# Mutating a minibinder against a phage HP1 protein

The target is the uncharacterized 11.3 kDa protein in the lys 3' region of Haemophilus phage HP1.

Target sequence: MEKTQAQSLLEKLTGNLKDSVTLNVAGVDFTFIRDNAAYDQMLNDIESNNKVTPIKDYLLAIVAREQKEALLEIIHVPTLAAQLAAKVNEVFVPEIQITVKN

Starting binder sequence: DYEWRRLRRNIKELYLRAKRVYLELRRRGEERRGTPRFKIAYWHYIGLKSLLKYHDENANSPTVRWFMLFEFPDILDDIRKVIEALEESVRRS

Computed backbone of the complex, before any changes:
């Protein structure tokens, strides 16, 4: 069965995207699992006067199940949730080059 | 980048203010007593200290830079309100 150009592109994008990222936080490793729906929910919930709660909810939703209790112990340290989310985004939301073809 | 440097100045200002409150409450013995306002001041001091280092360490990460420039100003505004409340609480006592 021949692959279409669209199927080849999907395989390339899928193979280039990690499904998890592990961050070391003060000597403790936390693993976060890609969940694009949870990411979209965070973006929909963020407002100018309510950013921290959606970010915390996102990280708690995507952290490895066995590490959720440990994350809860530290996630409330001021700024930490936002710091973690930005590093998670570095892996889960990579730049994809899009150019205009003449 | 002006906005990146401005963000750092905001972080550092809040860090120094949180540190000042933390040290004053510790001098008053509130660390030993474990008062709620001491715990809040301590965590803000620690979190902002971490953020200042994080800002400098991620100056070359486009993704972290955009997230920080877009999301952190509002987060820092909320933190500023907490620090202001702590400062007022210290003045009243």
């Amino acid at each position: 069965m021949e692959k279409t150009q669209a199927q080849s592109l999907l395989e390339k994008l899928t193979g280039n995207l990690k499904d998890s990222v592990t961050l070391n936080v003060a000597g403790v490793d936390f693993t976060f699992i890609r969940d694009n729906a949870a990411y979209d929910q965070m973006l929909n919930d963020i407002e100018s006067n309510n950013k921290v709660t959606p970010i915390k909810d996102y990280l708690l939703a995507i952290v490895a199940r066995e590490q959720k209790e440990a994350l809860l112990e530290i996630i409330h340290v001021p700024t930490l949730a936002a710091q973690l989310a930005a590093k998670v985004n570095e892996v889960f939301v990579p730049e994809i080059q899009i150019t205009v073809k003449n | 980048d002006y906005e990146w440097r401005r963000l750092r100045r905001n972080i550092k200002e809040l860090y120094l203010r949180a540190k000042r409150v933390y040290l004053e409450l510790r001098r008053r013995g509130e660390e030993r007593r474990g008062t709620p306002r001491f715990k809040i001041a301590y965590w803000h001091y620690i979190g902002l200290k971490s953020l200042l280092k994080y800002h400098d360490e991620n100056a070359n990460s486009p993704t972290v830079r955009w997230f920080m420039l877009f999301e952190f100003p509002d987060i820092l505004d909320d933190i500023r309100k907490v620090i202001e409340a702590l400062e007022e609480s210290v003045r009243r006592s």

All structures and binding changes here come from computational predictions, not measurements.

## Candidate 1: Y54F

In helix 2, binder Y54 lies against target Q83 and K87 and hydrogen-bonds to the Q83 backbone. Does Y54F give better predicted affinity than the starting design has?

Result: Yes, better predicted affinity, and this becomes the working design. F54 loses the hydrogen bond but keeps both neighbors and adds target A86. This patch of target helix probably suits a nonpolar ring with no hydroxyl to bury.

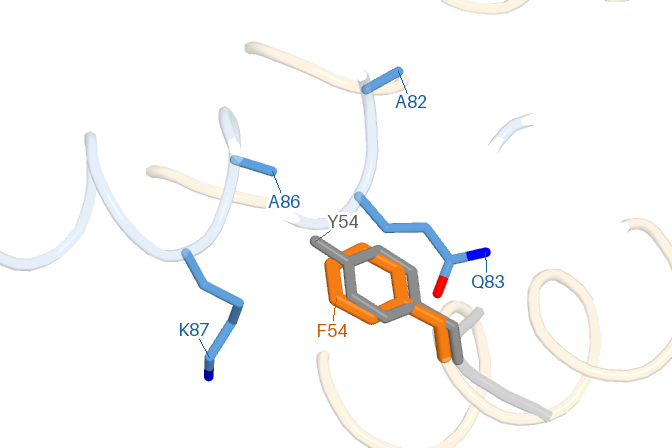
Y54F, with the old side chain in gray, the new one in orange, and target A82, Q83, A86 and K87 in blue. These views use one predicted model apiece and draw its polar contacts as dashes; the text goes by what most predictions agree on, which may be fewer bonds.

## Candidate 2: F72Y

Binder F72, in helix 3, rests on target A82. Is predicted binding stronger or weaker with F72Y?

Result: Neither; it is predicted to be about equal, so F72 stays. Y72 packs against target T79 and A82 and hydrogen-bonds to the backbone of T79 and Q83. Those bonds may only repay the cost of taking the hydroxyl out of water.

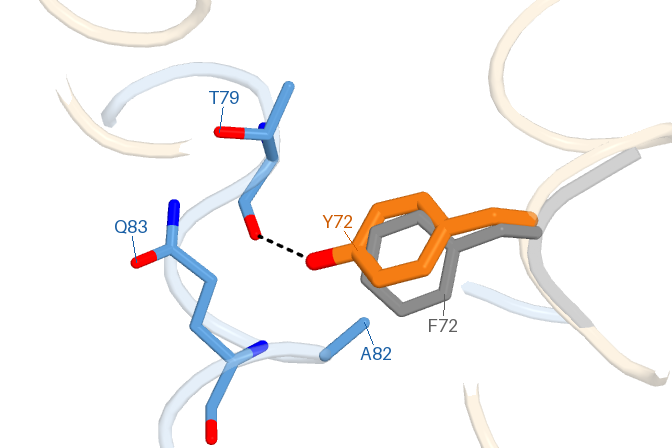
F72Y beside target T79, A82 and Q83.

## Candidate 3: G47Y

Binder G47, in helix 2, makes a backbone hydrogen bond to target T79. If we swap in G47Y, does the modelled binder hold on any differently?

Result: Yes, its predicted hold is far weaker, and G47 stays. The binder can no longer be placed on the target with confidence. A likely explanation is that glycine lets the helix approach the target loop closely, leaving no room for a ring.

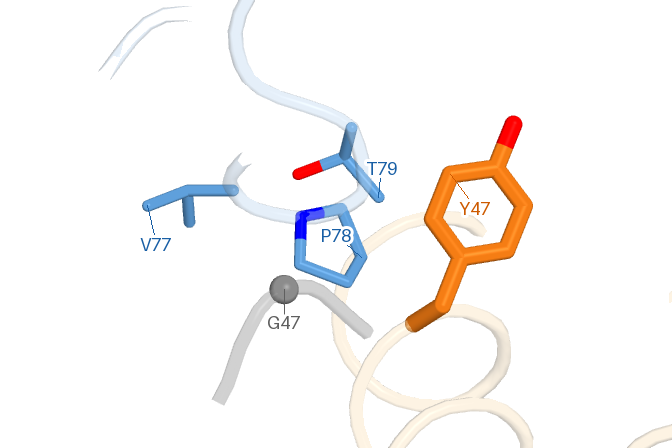
G47Y with target V77, P78 and T79.

## Candidate 4: H44Q

Binder H44, in helix 2, leans on target P78. Is H44Q deleterious to predicted binding?

Result: No, it is predicted to be neutral, and H44 stays. Q44 touches the same proline, so this contact does not seem to need a ring.

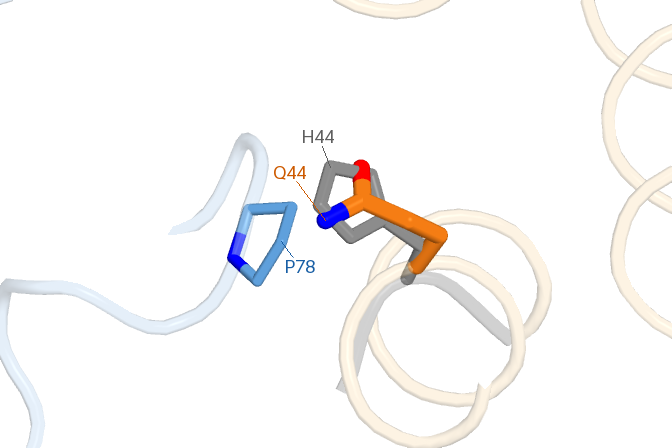
H44Q next to target P78.

## Candidate 5: W43Q and F70L

Binder W43, in helix 2, covers target V77 and P78, while binder F70, in helix 3, makes a backbone hydrogen bond to target K51. Do W43Q and F70L together give better predicted affinity than the working design has?

Result: Yes, slightly better predicted affinity, and both are carried forward. Q43 keeps target P78, binder I46 takes over the contact with target V77, and L70 retains the backbone bond. Neither aromatic side chain appears essential, but the gain cannot be assigned to either mutation alone.

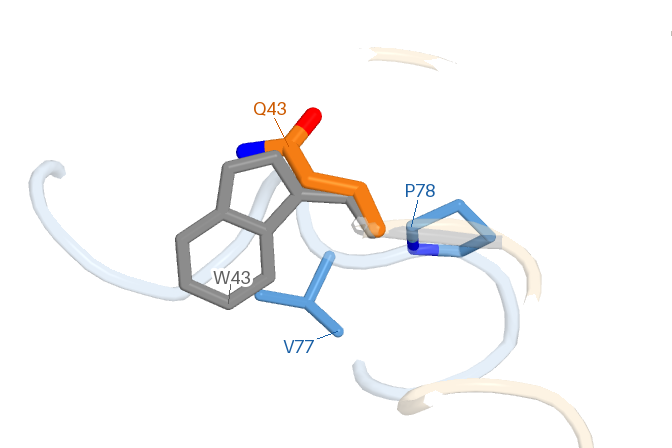
W43Q with target V77 and P78.

## Candidate 6: E71V

Binder E71, in helix 3, touches target I46 and K51 and forms a salt bridge with that lysine. Which word fits predicted binding with E71V: stronger or weaker?

Result: Slightly stronger in the prediction, so E71V joins the working design. V71 sits against target K51 and I55, and binder F67 shifts from target A82 to M42 and I55. The added hydrophobic packing may outweigh the lost salt bridge and the lost backbone bond from binder L70, especially as binder D74 still pairs with K51.

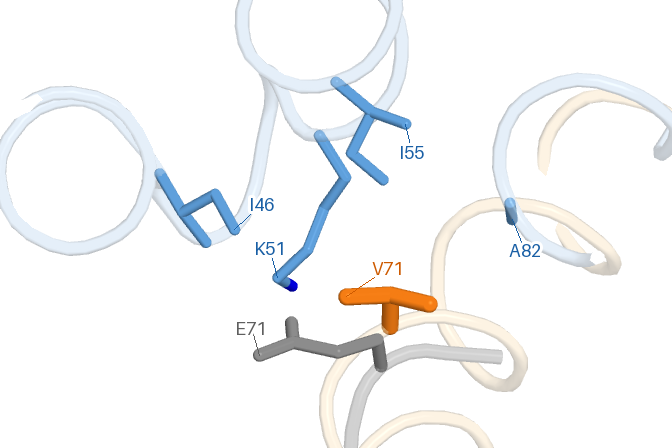
E71V among target I46, K51, I55 and A82.

## Candidate 7: F72L

In helix 3, binder F72 now contacts both T79 and A82 of the target. Does swapping in F72L change the binder's predicted grip?

Result: Not really; the computed grip is much as before, and F72 stays. L72 only grazes target A82, while binder M68 gains a contact with target A86. With phenylalanine, tyrosine and leucine faring alike, this position seems tolerant of different large side chains.

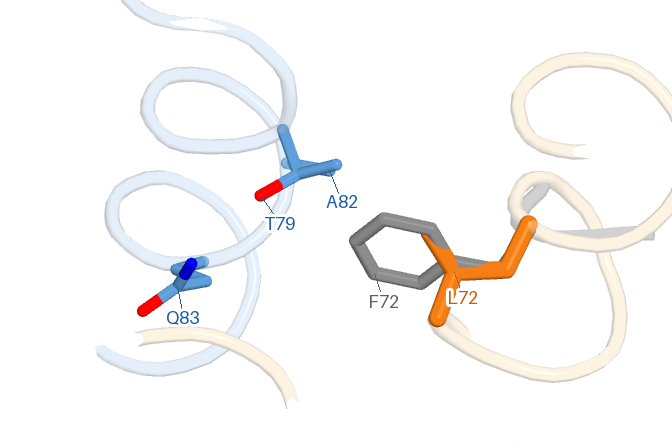
F72L near target T79, A82 and Q83.

## Candidate 8: P62R

Binder P62, at the start of helix 3, touches target E95. Is P62R expected to harm binding?

Result: No, its predicted effect is neutral, and P62 stays. R62 also lies against E95, but no salt bridge appears. Placing opposite charges side by side does not guarantee that they pair.

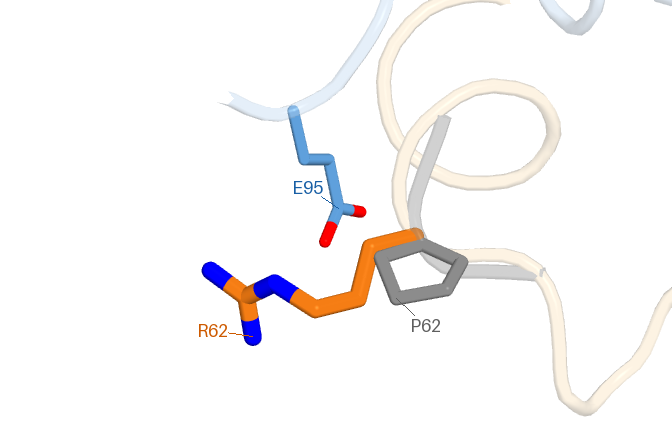
P62R beside target E95.

## Candidate 9: V71S

Binder V71, in helix 3, nestles against target K51 and I55. Does V71S improve on the working design's predicted affinity?

Result: No, predicted affinity is poorer, so V71 stays. S71 makes only glancing contact with target K51, I55 and A82. Small, polar serine probably lacks the packing surface that valine's methyl groups or glutamate's longer chain supply. Contacts gained elsewhere, including binder W66 with target L43, apparently do not compensate.

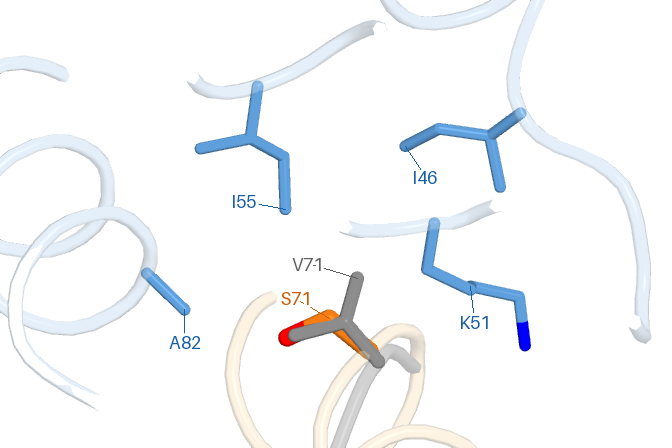
V71S among target I46, K51, I55 and A82.

## Candidate 10: S50W

Binder S50, in helix 2, hydrogen-bonds to target Q83. Is modelled binding stronger or weaker with S50W?

Result: Neither; modelled binding is about equal, and S50 stays. W50 exchanges the hydrogen bond for packing against target V77 and L80, while binder I46 loses touch with V77. The gains and losses plausibly cancel.

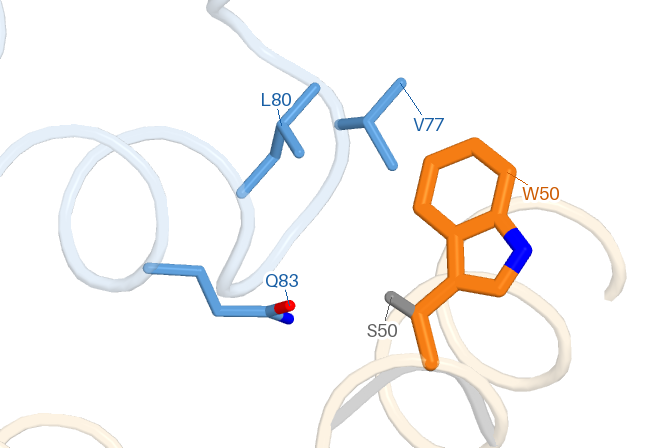
S50W with target V77, L80 and Q83.

## Candidate 11: G47V and S61Y

Binder G47 links the helix 2 backbone to target T79, and binder S61, in a loop, hydrogen-bonds to target E90. With G47V and S61Y swapped in, is the binder expected to hold on differently?

Result: Yes, it is predicted to hold far less well, and neither is kept. V47 presses on target P78 and T79, Y61 rests on E90, and both hydrogen bonds disappear. Binder H44, I46 and S50 lose their target contacts too, suggesting that valine pushes helix 2 away. That fits G47Y, though S61Y may share the blame.

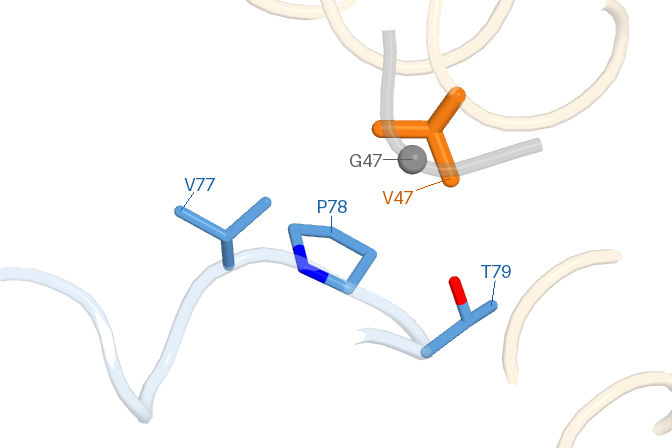
G47V with target V77, P78 and T79.

## Candidate 12: H44Q

Binder H44 still touches target P78, but its helix 2 neighbor is now Q43. Is H44Q deleterious to predicted binding in this setting?

Result: No, the prediction is again neutral, and H44 stays. Q44 keeps the proline contact, which either side chain seems able to supply. Elsewhere, binder W66 meets target L43 and binder I46 leaves target V77.

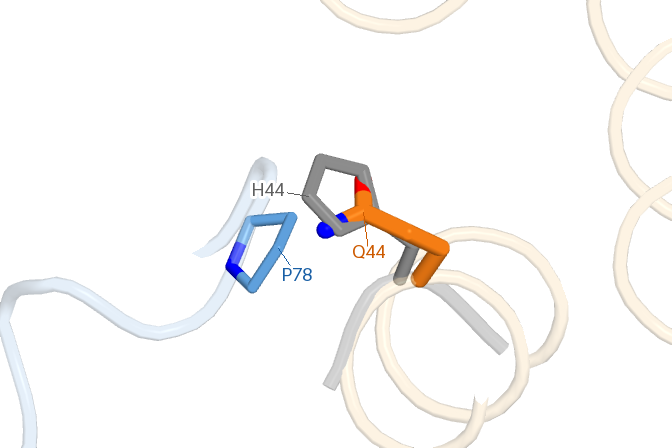
H44Q beside target P78.

## Candidate 13: W4L

Binder W4, in helix 1, has no lasting contact with the target. Does W4L give better computed affinity than the working design has?

Result: No, poorer computed affinity, so W4 stays. L4 makes no lasting contact either. Around target K51, binder I75 loses contact while binder L70 and D74 gain some, which does not clearly explain the drop. Tryptophan may help support the binder's own fold.

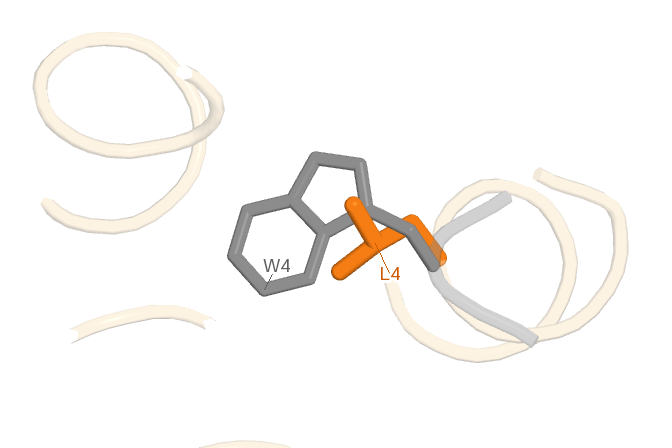
W4L, with no target residue near enough to be drawn.

## Candidate 14: T35S

Binder T35 sits in a loop without steadily touching the target. Does T35S make predicted binding stronger or weaker?

Result: Neither; predicted binding is about equal, and T35 stays. S35 also stays off the target, so the missing methyl group probably matters little. Binder I75 loses target K51 here too, making that loss an unlikely explanation for the W4L result.

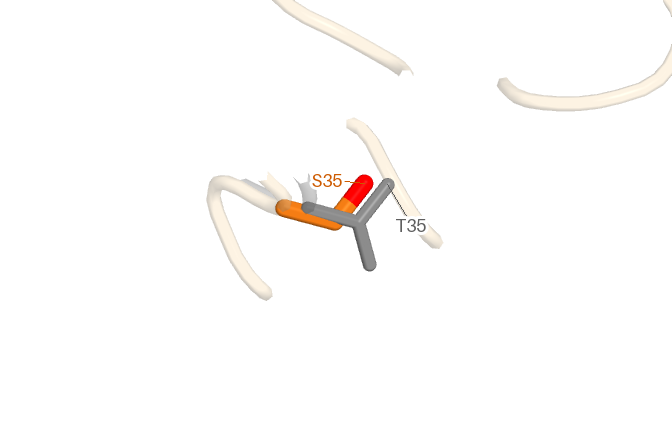
T35S, with no target residue close enough to show.

## Candidate 15: I46F

Binder I46, in helix 2, rests against target V77. If we swap in I46F, does the predicted hold change?

Result: Not really; the predicted hold is much the same, and isoleucine stays. F46 has no consistent target contact, while binder W66 picks up target L43. The V77 contact appears to contribute little.

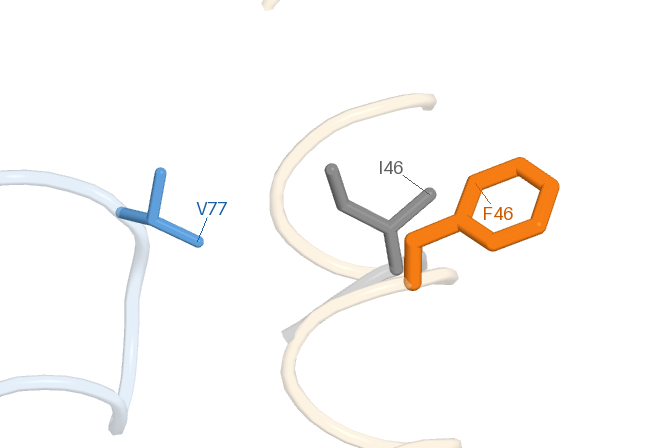
Binder mutation I46F near target V77.

## Candidate 16: G47T and S50N

In helix 2, binder G47 makes its backbone hydrogen bond to target T79, and binder S50 bonds to target Q83. Are G47T and S50N together deleterious to predicted binding?

Result: Yes, they are predicted to be deleterious, and neither is kept. Both bonds vanish: T47 abuts target P78 and T79, and N50 finds no steady partner. Binder H44, I46 and L51 also lose contacts with that target loop. Crowding at position 47 would fit all three replacements tried there, although the effect of S50N cannot be separated.

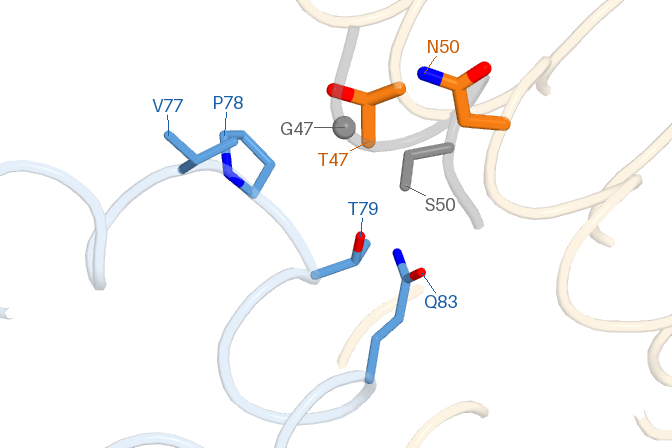
G47T and S50N with target V77, P78, T79 and Q83.

## The final design

The best design overall is candidate 6, carrying W43Q, Y54F, F70L and E71V. It is predicted to bind far better than the starting design, and its interface is modelled with confidence.

Final binder sequence: DYEWRRLRRNIKELYLRAKRVYLELRRRGEERRGTPRFKIAYQHYIGLKSLLKFHDENANSPTVRWFMLLVFPDILDDIRKVIEALEESVRRS

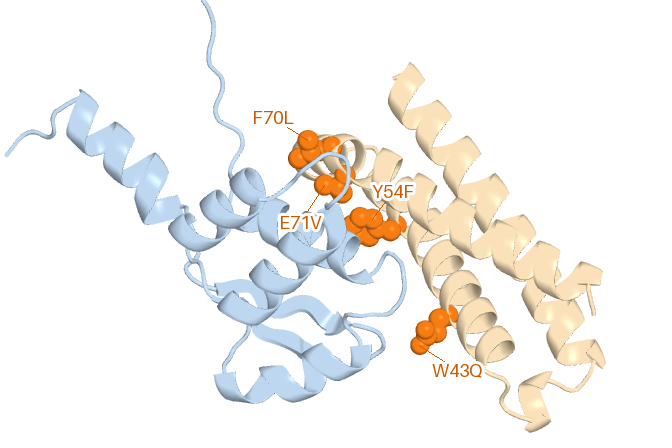
The whole final complex, with the target in pale blue, the binder in pale orange, and side chains that differ from the start as orange spheres.

## What this target wants from a binder

On binder helix 2, the predictions favor glycine at 47, bonded through its backbone to target T79, and phenylalanine over tyrosine at 54, against target Q83, A86 and K87. On helix 3, they favor a compact hydrophobic residue at 71, against target K51 and I55.

Binder L51, V64, F67 and I75 add nonpolar packing, while binder N58 and D74 give target K87 and K51 polar partners, though none of these is varied. Binder positions 44, 46, 50, 62 and 72 accept the single mutations tried without predicted gain.

The predictions argue against adding a side chain at binder position 47, putting serine at 71, or replacing W4 with leucine, even though it lies off the interface. Overall, they favor a close backbone fit and well-placed nonpolar packing over extra hydrogen bonds or charges.